# Replacements in a minibinder against Methanoregula ferredoxin

Target, a ferredoxin from Methanoregula: MEQVPWYEWNIYCAQMLHAKTGRRKGVYMKVTIDRKQCVSCGSCWDSCPELFVQNEKDSFSQIVPEYQENGDPAKSTEIPDTTSCARDAADLCPATIITIVE

Starting binder, a helical protein of 85 residues: DEEYLEKVLKKFYKKYGVDPEYRKKFIKRIRKKLKSKEGKRKMLKLLLKMVKRVEKYEKNGMSEENLRKLVTVIITAFQAYKEAN

Backbone model:
Amino acid sequence: MEQVPWYEWNIYCAQMLHAKTGRRKGVYMKVTIDRKQCVSCGSCWDSCPELFVQNEKDSFSQIVPEYQENGDPAKSTEIPDTTSCARDAADLCPATIITIVE
Amino acid sequence: DEEYLEKVLKKFYKKYGVDPEYRKKFIKRIRKKLKSKEGKRKMLKLLLKMVKRVEKYEKNGMSEENLRKLVTVIITAFQAYKEAN
Repeated sequence: MEQVPWYEWNIYCAQMLHAKTGRRKGVYMKVTIDRKQCVSCGSCWDSCPELFVQNEKDSFSQIVPEYQENGDPAKSTEIPDTTSCARDAADLCPATIITIVE
Repeated sequence: DEEYLEKVLKKFYKKYGVDPEYRKKFIKRIRKKLKSKEGKRKMLKLLLKMVKRVEKYEKNGMSEENLRKLVTVIITAFQAYKEAN
């Protein structure tokens, strides 16, 4: 269990989360890629290889298979809002195709 | 190395051209990234990497249409970088 929390996760109840679901808003994120607009520049998988990889068939950026929602290369599951890596990738993308939803 | 980028991108421009409609999609966004000192520095590093990626993709048989899109982004970003510096 996440053990009444705490996490570590900075005691989510005390900040902005509601204790009604099992998940706390603001400590997880979802990442999406508008892959049709990808120019294959490589900035995302260079800066954040744990989340992004180049798809071998179409050369576009995709979410690594481990984190794909329902096998969708353009959408991640909810993942911990680990620091700057995903945000760095979104900031570096010249086509601005990476969206982070918190 | 601006001189290196100028030389290589002139070659890519002759070979692939620039798609002016596609350039319109992101020129404002790129200019915004270049307002900060950190954004300028990151953009120069990104430009150097993207040029190497074009060469890799040429060897790997990427379509000319997709190469033109990447080259358009690179040339647009380089022009904006020079304007900001």

The site on the target comprised two loop segments, V39 to G42 and P94 to T96, flanked by helical residues including D46, D88, D91 and L92, and by Q54 on a strand. It offered nonpolar patches, exposed backbone and acidic side chains, which the binder faced with helices 2, 3 and 4.

All structures and changes in binding described here were predicted computationally, and none was confirmed by measurement. Each round started from the best design so far, called the parent.

## Round 1: R to T at position 53, L to M at position 70

Binder R53, on helix 3, lay against target C41 and G42, hydrogen-bonded to their backbone and formed a salt bridge with D46. Binder L70, on helix 4, rested on target V39 and C41.

The pair was predicted to impair binding and was dropped. No reliable pose emerged. Threonine lacks arginine's reach and charge, a plausible cause, but methionine may have contributed.

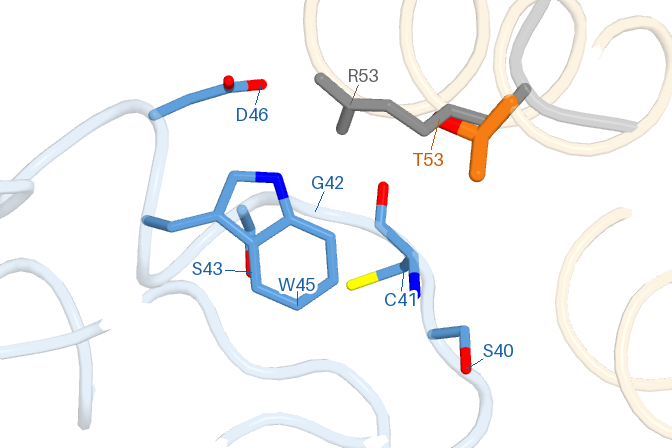
R to T at position 53, overlaid on the parent's pose near target C41, G42 and D46, with the old side chain gray, the new one orange and target residues blue. Throughout, dashed lines are the polar contacts of just the one model drawn; the text counts only contacts that most of the models share.

## Round 2: L to T at position 46, R to W at position 53

Binder L46, on helix 3, only grazed target S43, L92 and P94, while R53 engaged C41, G42 and D46.

Predicted binding was impaired, so the parent stayed. The variant could not be placed with confidence. Tryptophan is large but cannot form a salt bridge, which may have mattered, although the two replacements were not separated.

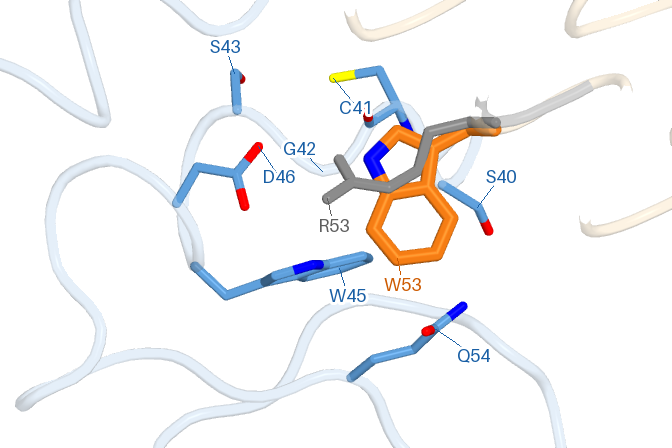
R to W at position 53, overlaid on the parent's pose near target C41, G42 and D46.

## Round 3: K to R at position 69

Binder K69, on helix 4, made slight contact with target V39.

The replacement was predicted to leave binding about the same and was not kept. Arginine hydrogen-bonded to the backbone of target K36 and C38, while binder R53 lost its packing against G42. Additional hydrogen bonds need not pay, perhaps because they displace bonds to water.

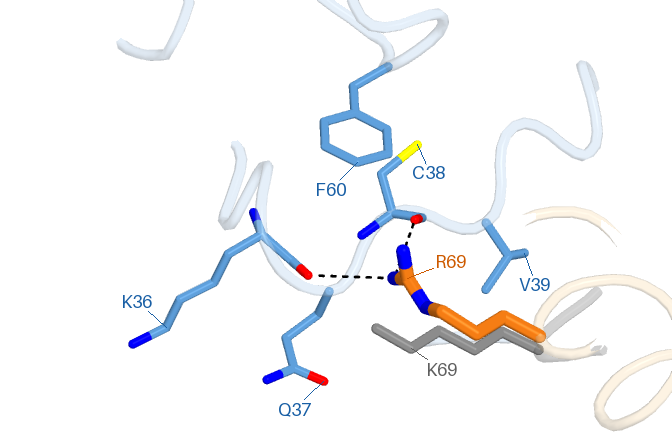
K to R at position 69, beside target K36, C38 and V39.

## Round 4: K to R at position 7

Binder K7, on helix 1, had no persistent contact with the target.

Predicted binding was essentially unchanged, and the parent stood. Arginine preserved the charge and likewise stayed clear of the interface.

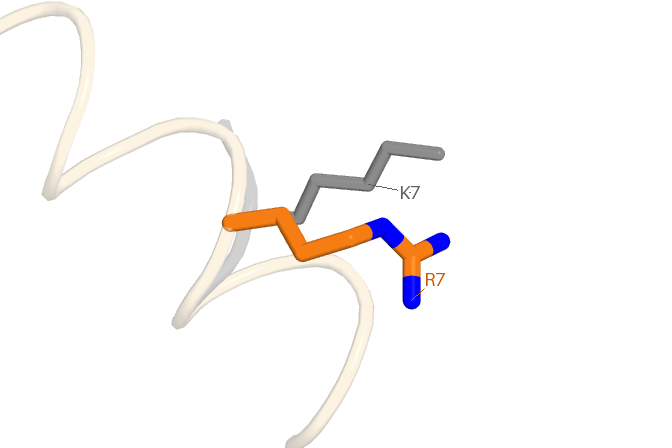
K to R at position 7, with no target residue near enough to be drawn.

## Round 5: K to A at position 25, L to Q at position 46

Binder K25, on helix 2, brushed target Q37, and L46 lay loosely by S43, L92 and P94.

Together the replacements made little predicted difference and were set aside. Alanine still brushed Q37. Glutamine rested against target L92 and hydrogen-bonded to its backbone and to S43, possibly just repaying the cost of burying a polar group.

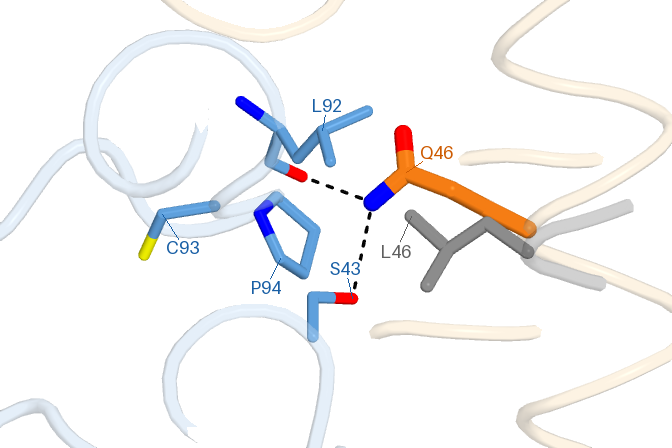
L to Q at position 46, near target S43, L92 and P94.

## Round 6: G to M at position 39

Binder G39, on helix 3, made no lasting contact with the target.

This replacement was predicted to improve binding greatly, and the variant became the parent. Methionine reached target D91 and L92, probably covering surface that glycine had left open; it also favors a helix more than glycine does.

Neighboring contacts shifted. Binder I30 settled against target P94, and K33 exchanged backbone hydrogen bonds to D91 and C93 for packing and a salt bridge with D91. Binder R53 lost its packing against C41.

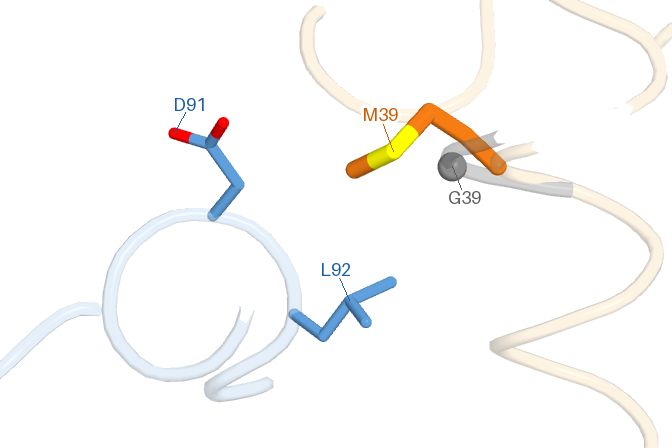
G to M at position 39, beside target D91 and L92, with the old binder overlaid on the new pose.

## Round 7: V to F at position 73

Binder V73, on helix 4, sat against target V39 and P94.

The prediction was a severe impairment of binding, and valine was retained. Phenylalanine kept only P94, and packing was also lost between binder R29 and target T96, I30 and P94, and M39 and D91. The bulky ring probably wedged the surfaces apart.

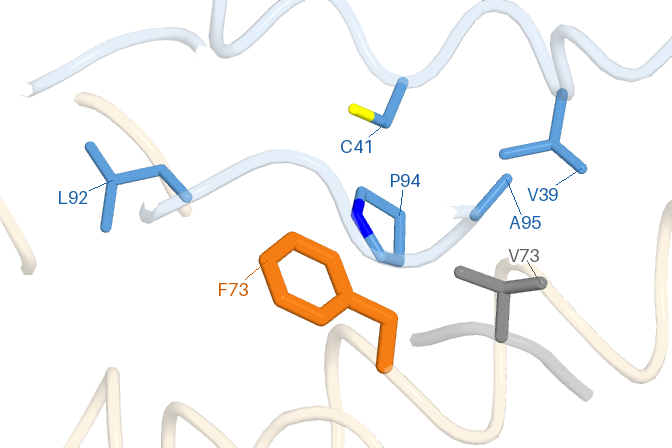
V to F at position 73, near target V39, P94 and A95.

## Round 8: K to L at position 49

Binder K49, on helix 3, lay along target D46.

Leucine was predicted to impair binding and was rejected. It scarcely reached D46, suggesting that a long, positive side chain suited this acidic neighbor better.

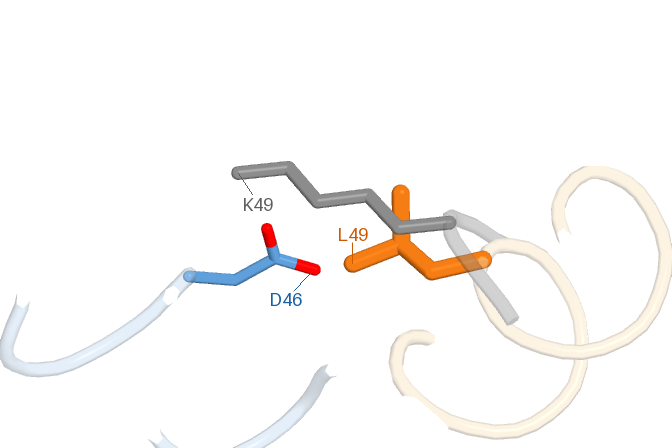
K to L at position 49, beside target D46.

## Round 9: K to E at position 25, R to S at position 53

In this parent, binder K25 hydrogen-bonded to target Q37. Binder R53 bonded to the C41 backbone, lay against G42 and paired with D46.

Predicted binding was greatly impaired, and both replacements were discarded. Glutamate only skimmed Q37, and serine only C41. Binder K33 traded its D91 salt bridge and packing for a backbone bond, and K42 lost contact with target D88. New contacts from binder Y22 to Q37 and L46 to P94 did not compensate. Removing two positive charges and adding a negative one probably suited this acidic site poorly.

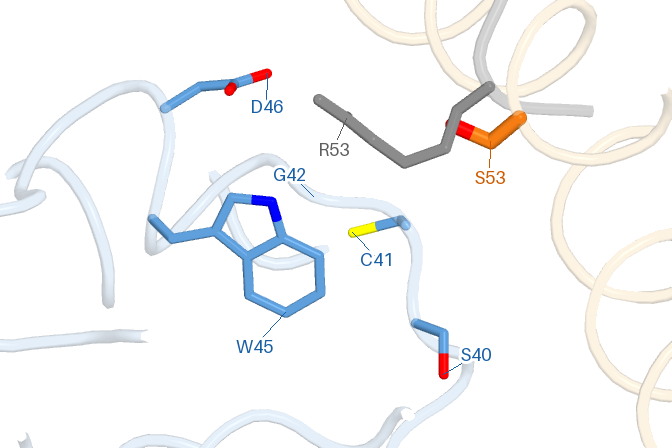
R to S at position 53, near target C41, G42 and D46.

## Round 10: Y to H at position 57

Binder Y57, on helix 3, rested on target S40 and hydrogen-bonded to its backbone and to Q54.

Histidine was predicted to impair binding sharply, so tyrosine stayed. No dependable pose was found. The shorter side chain presumably could not reach both of tyrosine's partners.

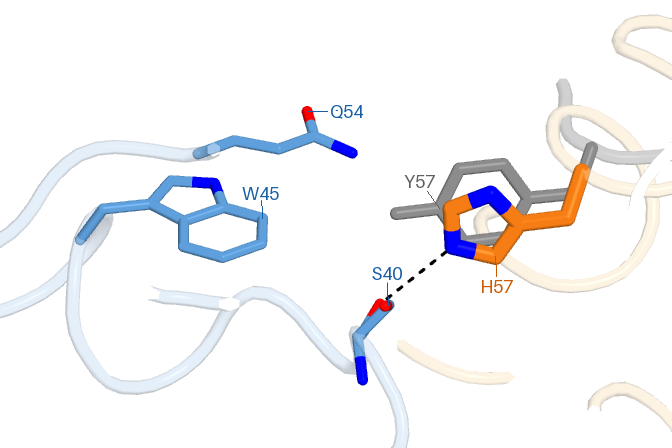
Y to H at position 57, near target S40, W45 and Q54.

## Round 11: L to A at position 70

Binder L70 covered target V39 and C41.

A large impairment of binding was predicted, and the parent was kept. The variant's placement was uncertain. Alanine probably left a gap over this nonpolar patch.

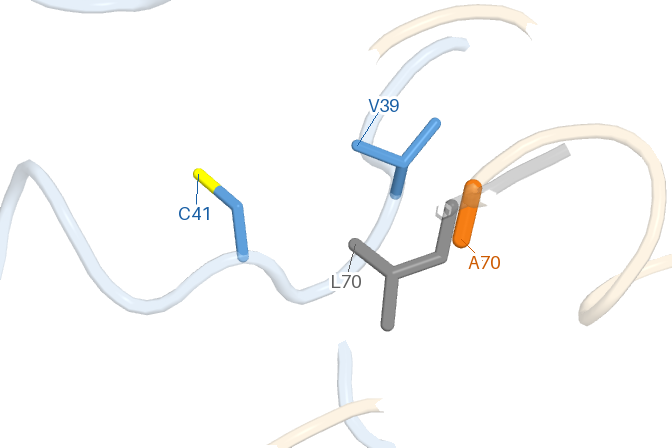
L to A at position 70, beside target V39 and C41.

## Round 12: K to Y at position 33

Binder K33, on helix 2, lay against target D91 and formed a salt bridge with it.

The replacement was predicted to impair binding severely and was dropped. Tyrosine contacted D91 and L92 without a salt bridge, and binder M39 lost both residues, suggesting competition for the same surface. Binder F26 took over target P94 from I30, and R29 gained a bond to the C93 backbone.

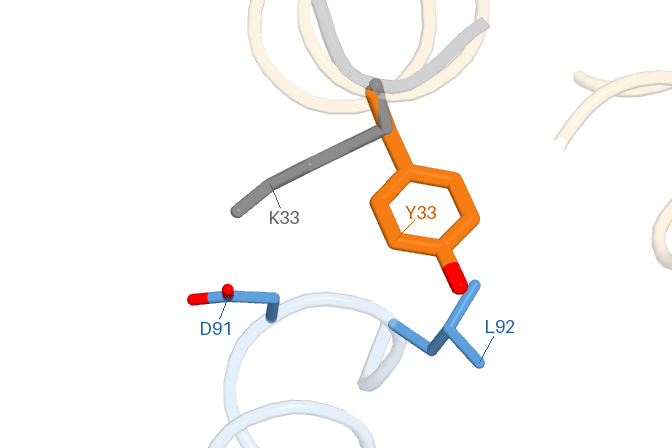
K to Y at position 33, beside target D91 and L92, with the old binder overlaid on the new pose.

## Round 13: I to L at position 30

Binder I30, on helix 2, leaned on target P94.

No appreciable change in binding was predicted, and isoleucine remained. Leucine made the same contact, so either shape apparently served. Binder R29 lost a hydrogen bond to target T96 at no evident cost.

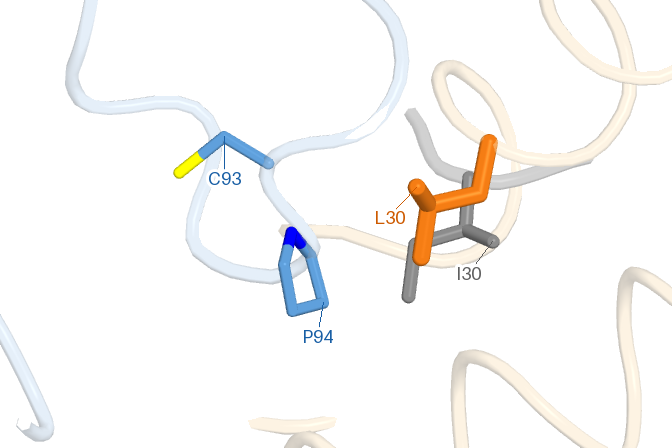
I to L at position 30, near target C93 and P94.

## Round 14: R to K at position 29, K to R at position 40

Binder R29, on helix 2, touched and hydrogen-bonded to target T96. Binder K40, on helix 3, had no regular target partner.

The pair was predicted to improve binding and was carried forward. K29 kept the packing without the hydrogen bond, and R40 stayed off the target. These contacts did not explain the gain, and neither replacement could be credited alone.

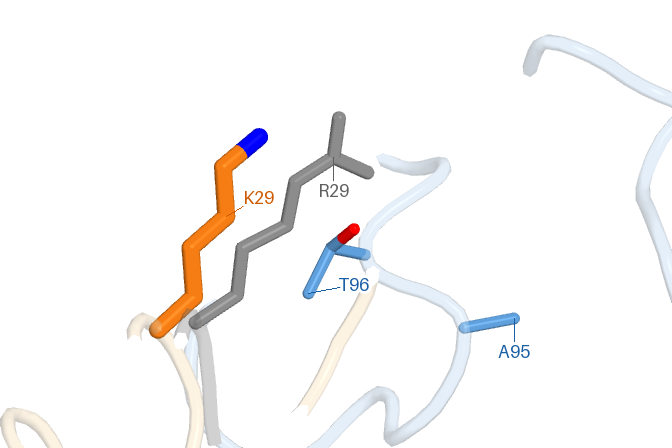
R to K at position 29, near target A95 and T96.

## Round 15: F to H at position 26

Binder F26, on helix 2, rested against target A95.

Predicted binding improved, and this variant became the parent. Histidine itself only grazed target T96, but binder Y22 gained a hydrogen bond to the P94 backbone and V73 gained contact with A95. The smaller ring may have let its neighbors settle closer to the loop.

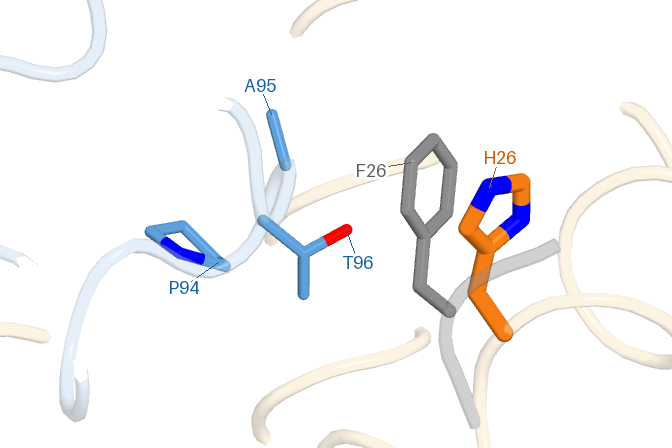
F to H at position 26, near target P94, A95 and T96.

## Round 16: Y to F at position 22, K to R at position 49

Binder Y22, on helix 2, hydrogen-bonded to the backbone of target P94, and K49 lay along D46.

The combination was predicted to leave binding much as it was and was not adopted. Phenylalanine, lacking the hydroxyl, only brushed P94 and A95, while arginine added a salt bridge to D46. A loss and a gain may have cancelled.

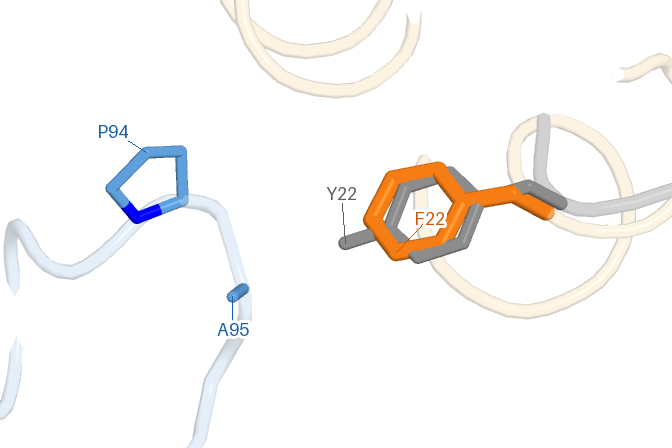
Y to F at position 22, near target P94 and A95.

## Round 17: K to Q at position 42, L to A at position 46

On helix 3, binder K42 formed a salt bridge with target D88 and touched L92. Binder L46 now sat against S43 and L92.

These replacements were predicted to impair binding, and the parent stood. Glutamine kept L92 but lost the salt bridge, and alanine hardly reached S43. Binder Y22 and I30 lost P94 and K49 lost D46, although K33 gained T96. Lost charge, lost bulk or both could have been responsible.

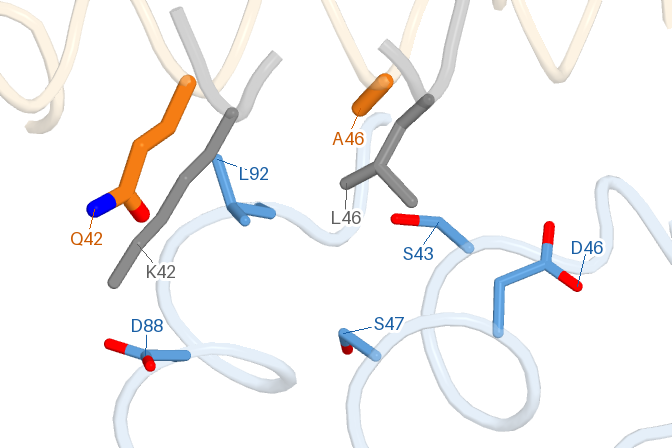
L to A at position 46 and K to Q at position 42, near target S43, D88 and L92.

## The final design

The best design overall came from round 15: DEEYLEKVLKKFYKKYGVDPEYRKKHIKKIRKKLKSKEMRRKMLKLLLKMVKRVEKYEKNGMSEENLRKLVTVIITAFQAYKEAN

It carried F to H at position 26, R to K at position 29, G to M at position 39 and K to R at position 40. Its interface was modelled with confidence, and its predicted binding was greatly improved over the start.

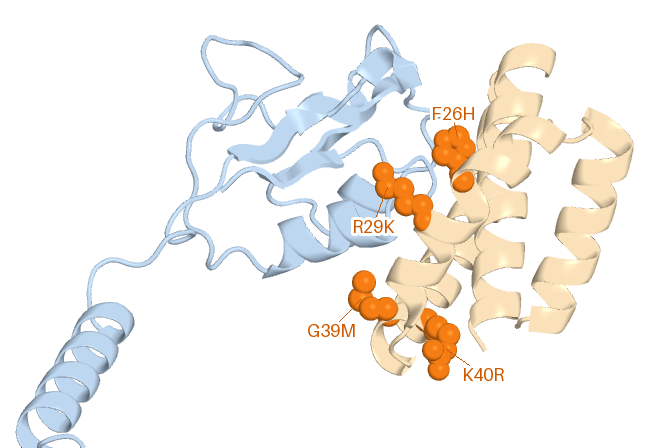
The final complex, with the target pale blue, the binder pale orange and side chains that differ from the start as orange spheres.

## What this target wants from a binder

The predictions favored closely fitted nonpolar side chains: binder M39 over target D91 and L92, L70 over V39 and C41, V73 against V39, P94 and A95, and isoleucine or leucine at position 30 against P94. Histidine was preferred to phenylalanine at position 26.

Around this core, they favored long, positive side chains facing the target's aspartates: binder K33 at D91, lysine or probably arginine at position 49 beside D46, R53 at D46 and K42 at D88. The evidence for the last two came only from paired replacements. Binder Y57 supplied the reach to bond with both target S40 and Q54.

The changes to avoid, by these predictions, were aromatic rings at binder positions 33 and 73, shorter side chains at 57 and 70, and loss of positive charge opposite the aspartates. An extra hydrogen bond was not enough by itself to improve predicted binding.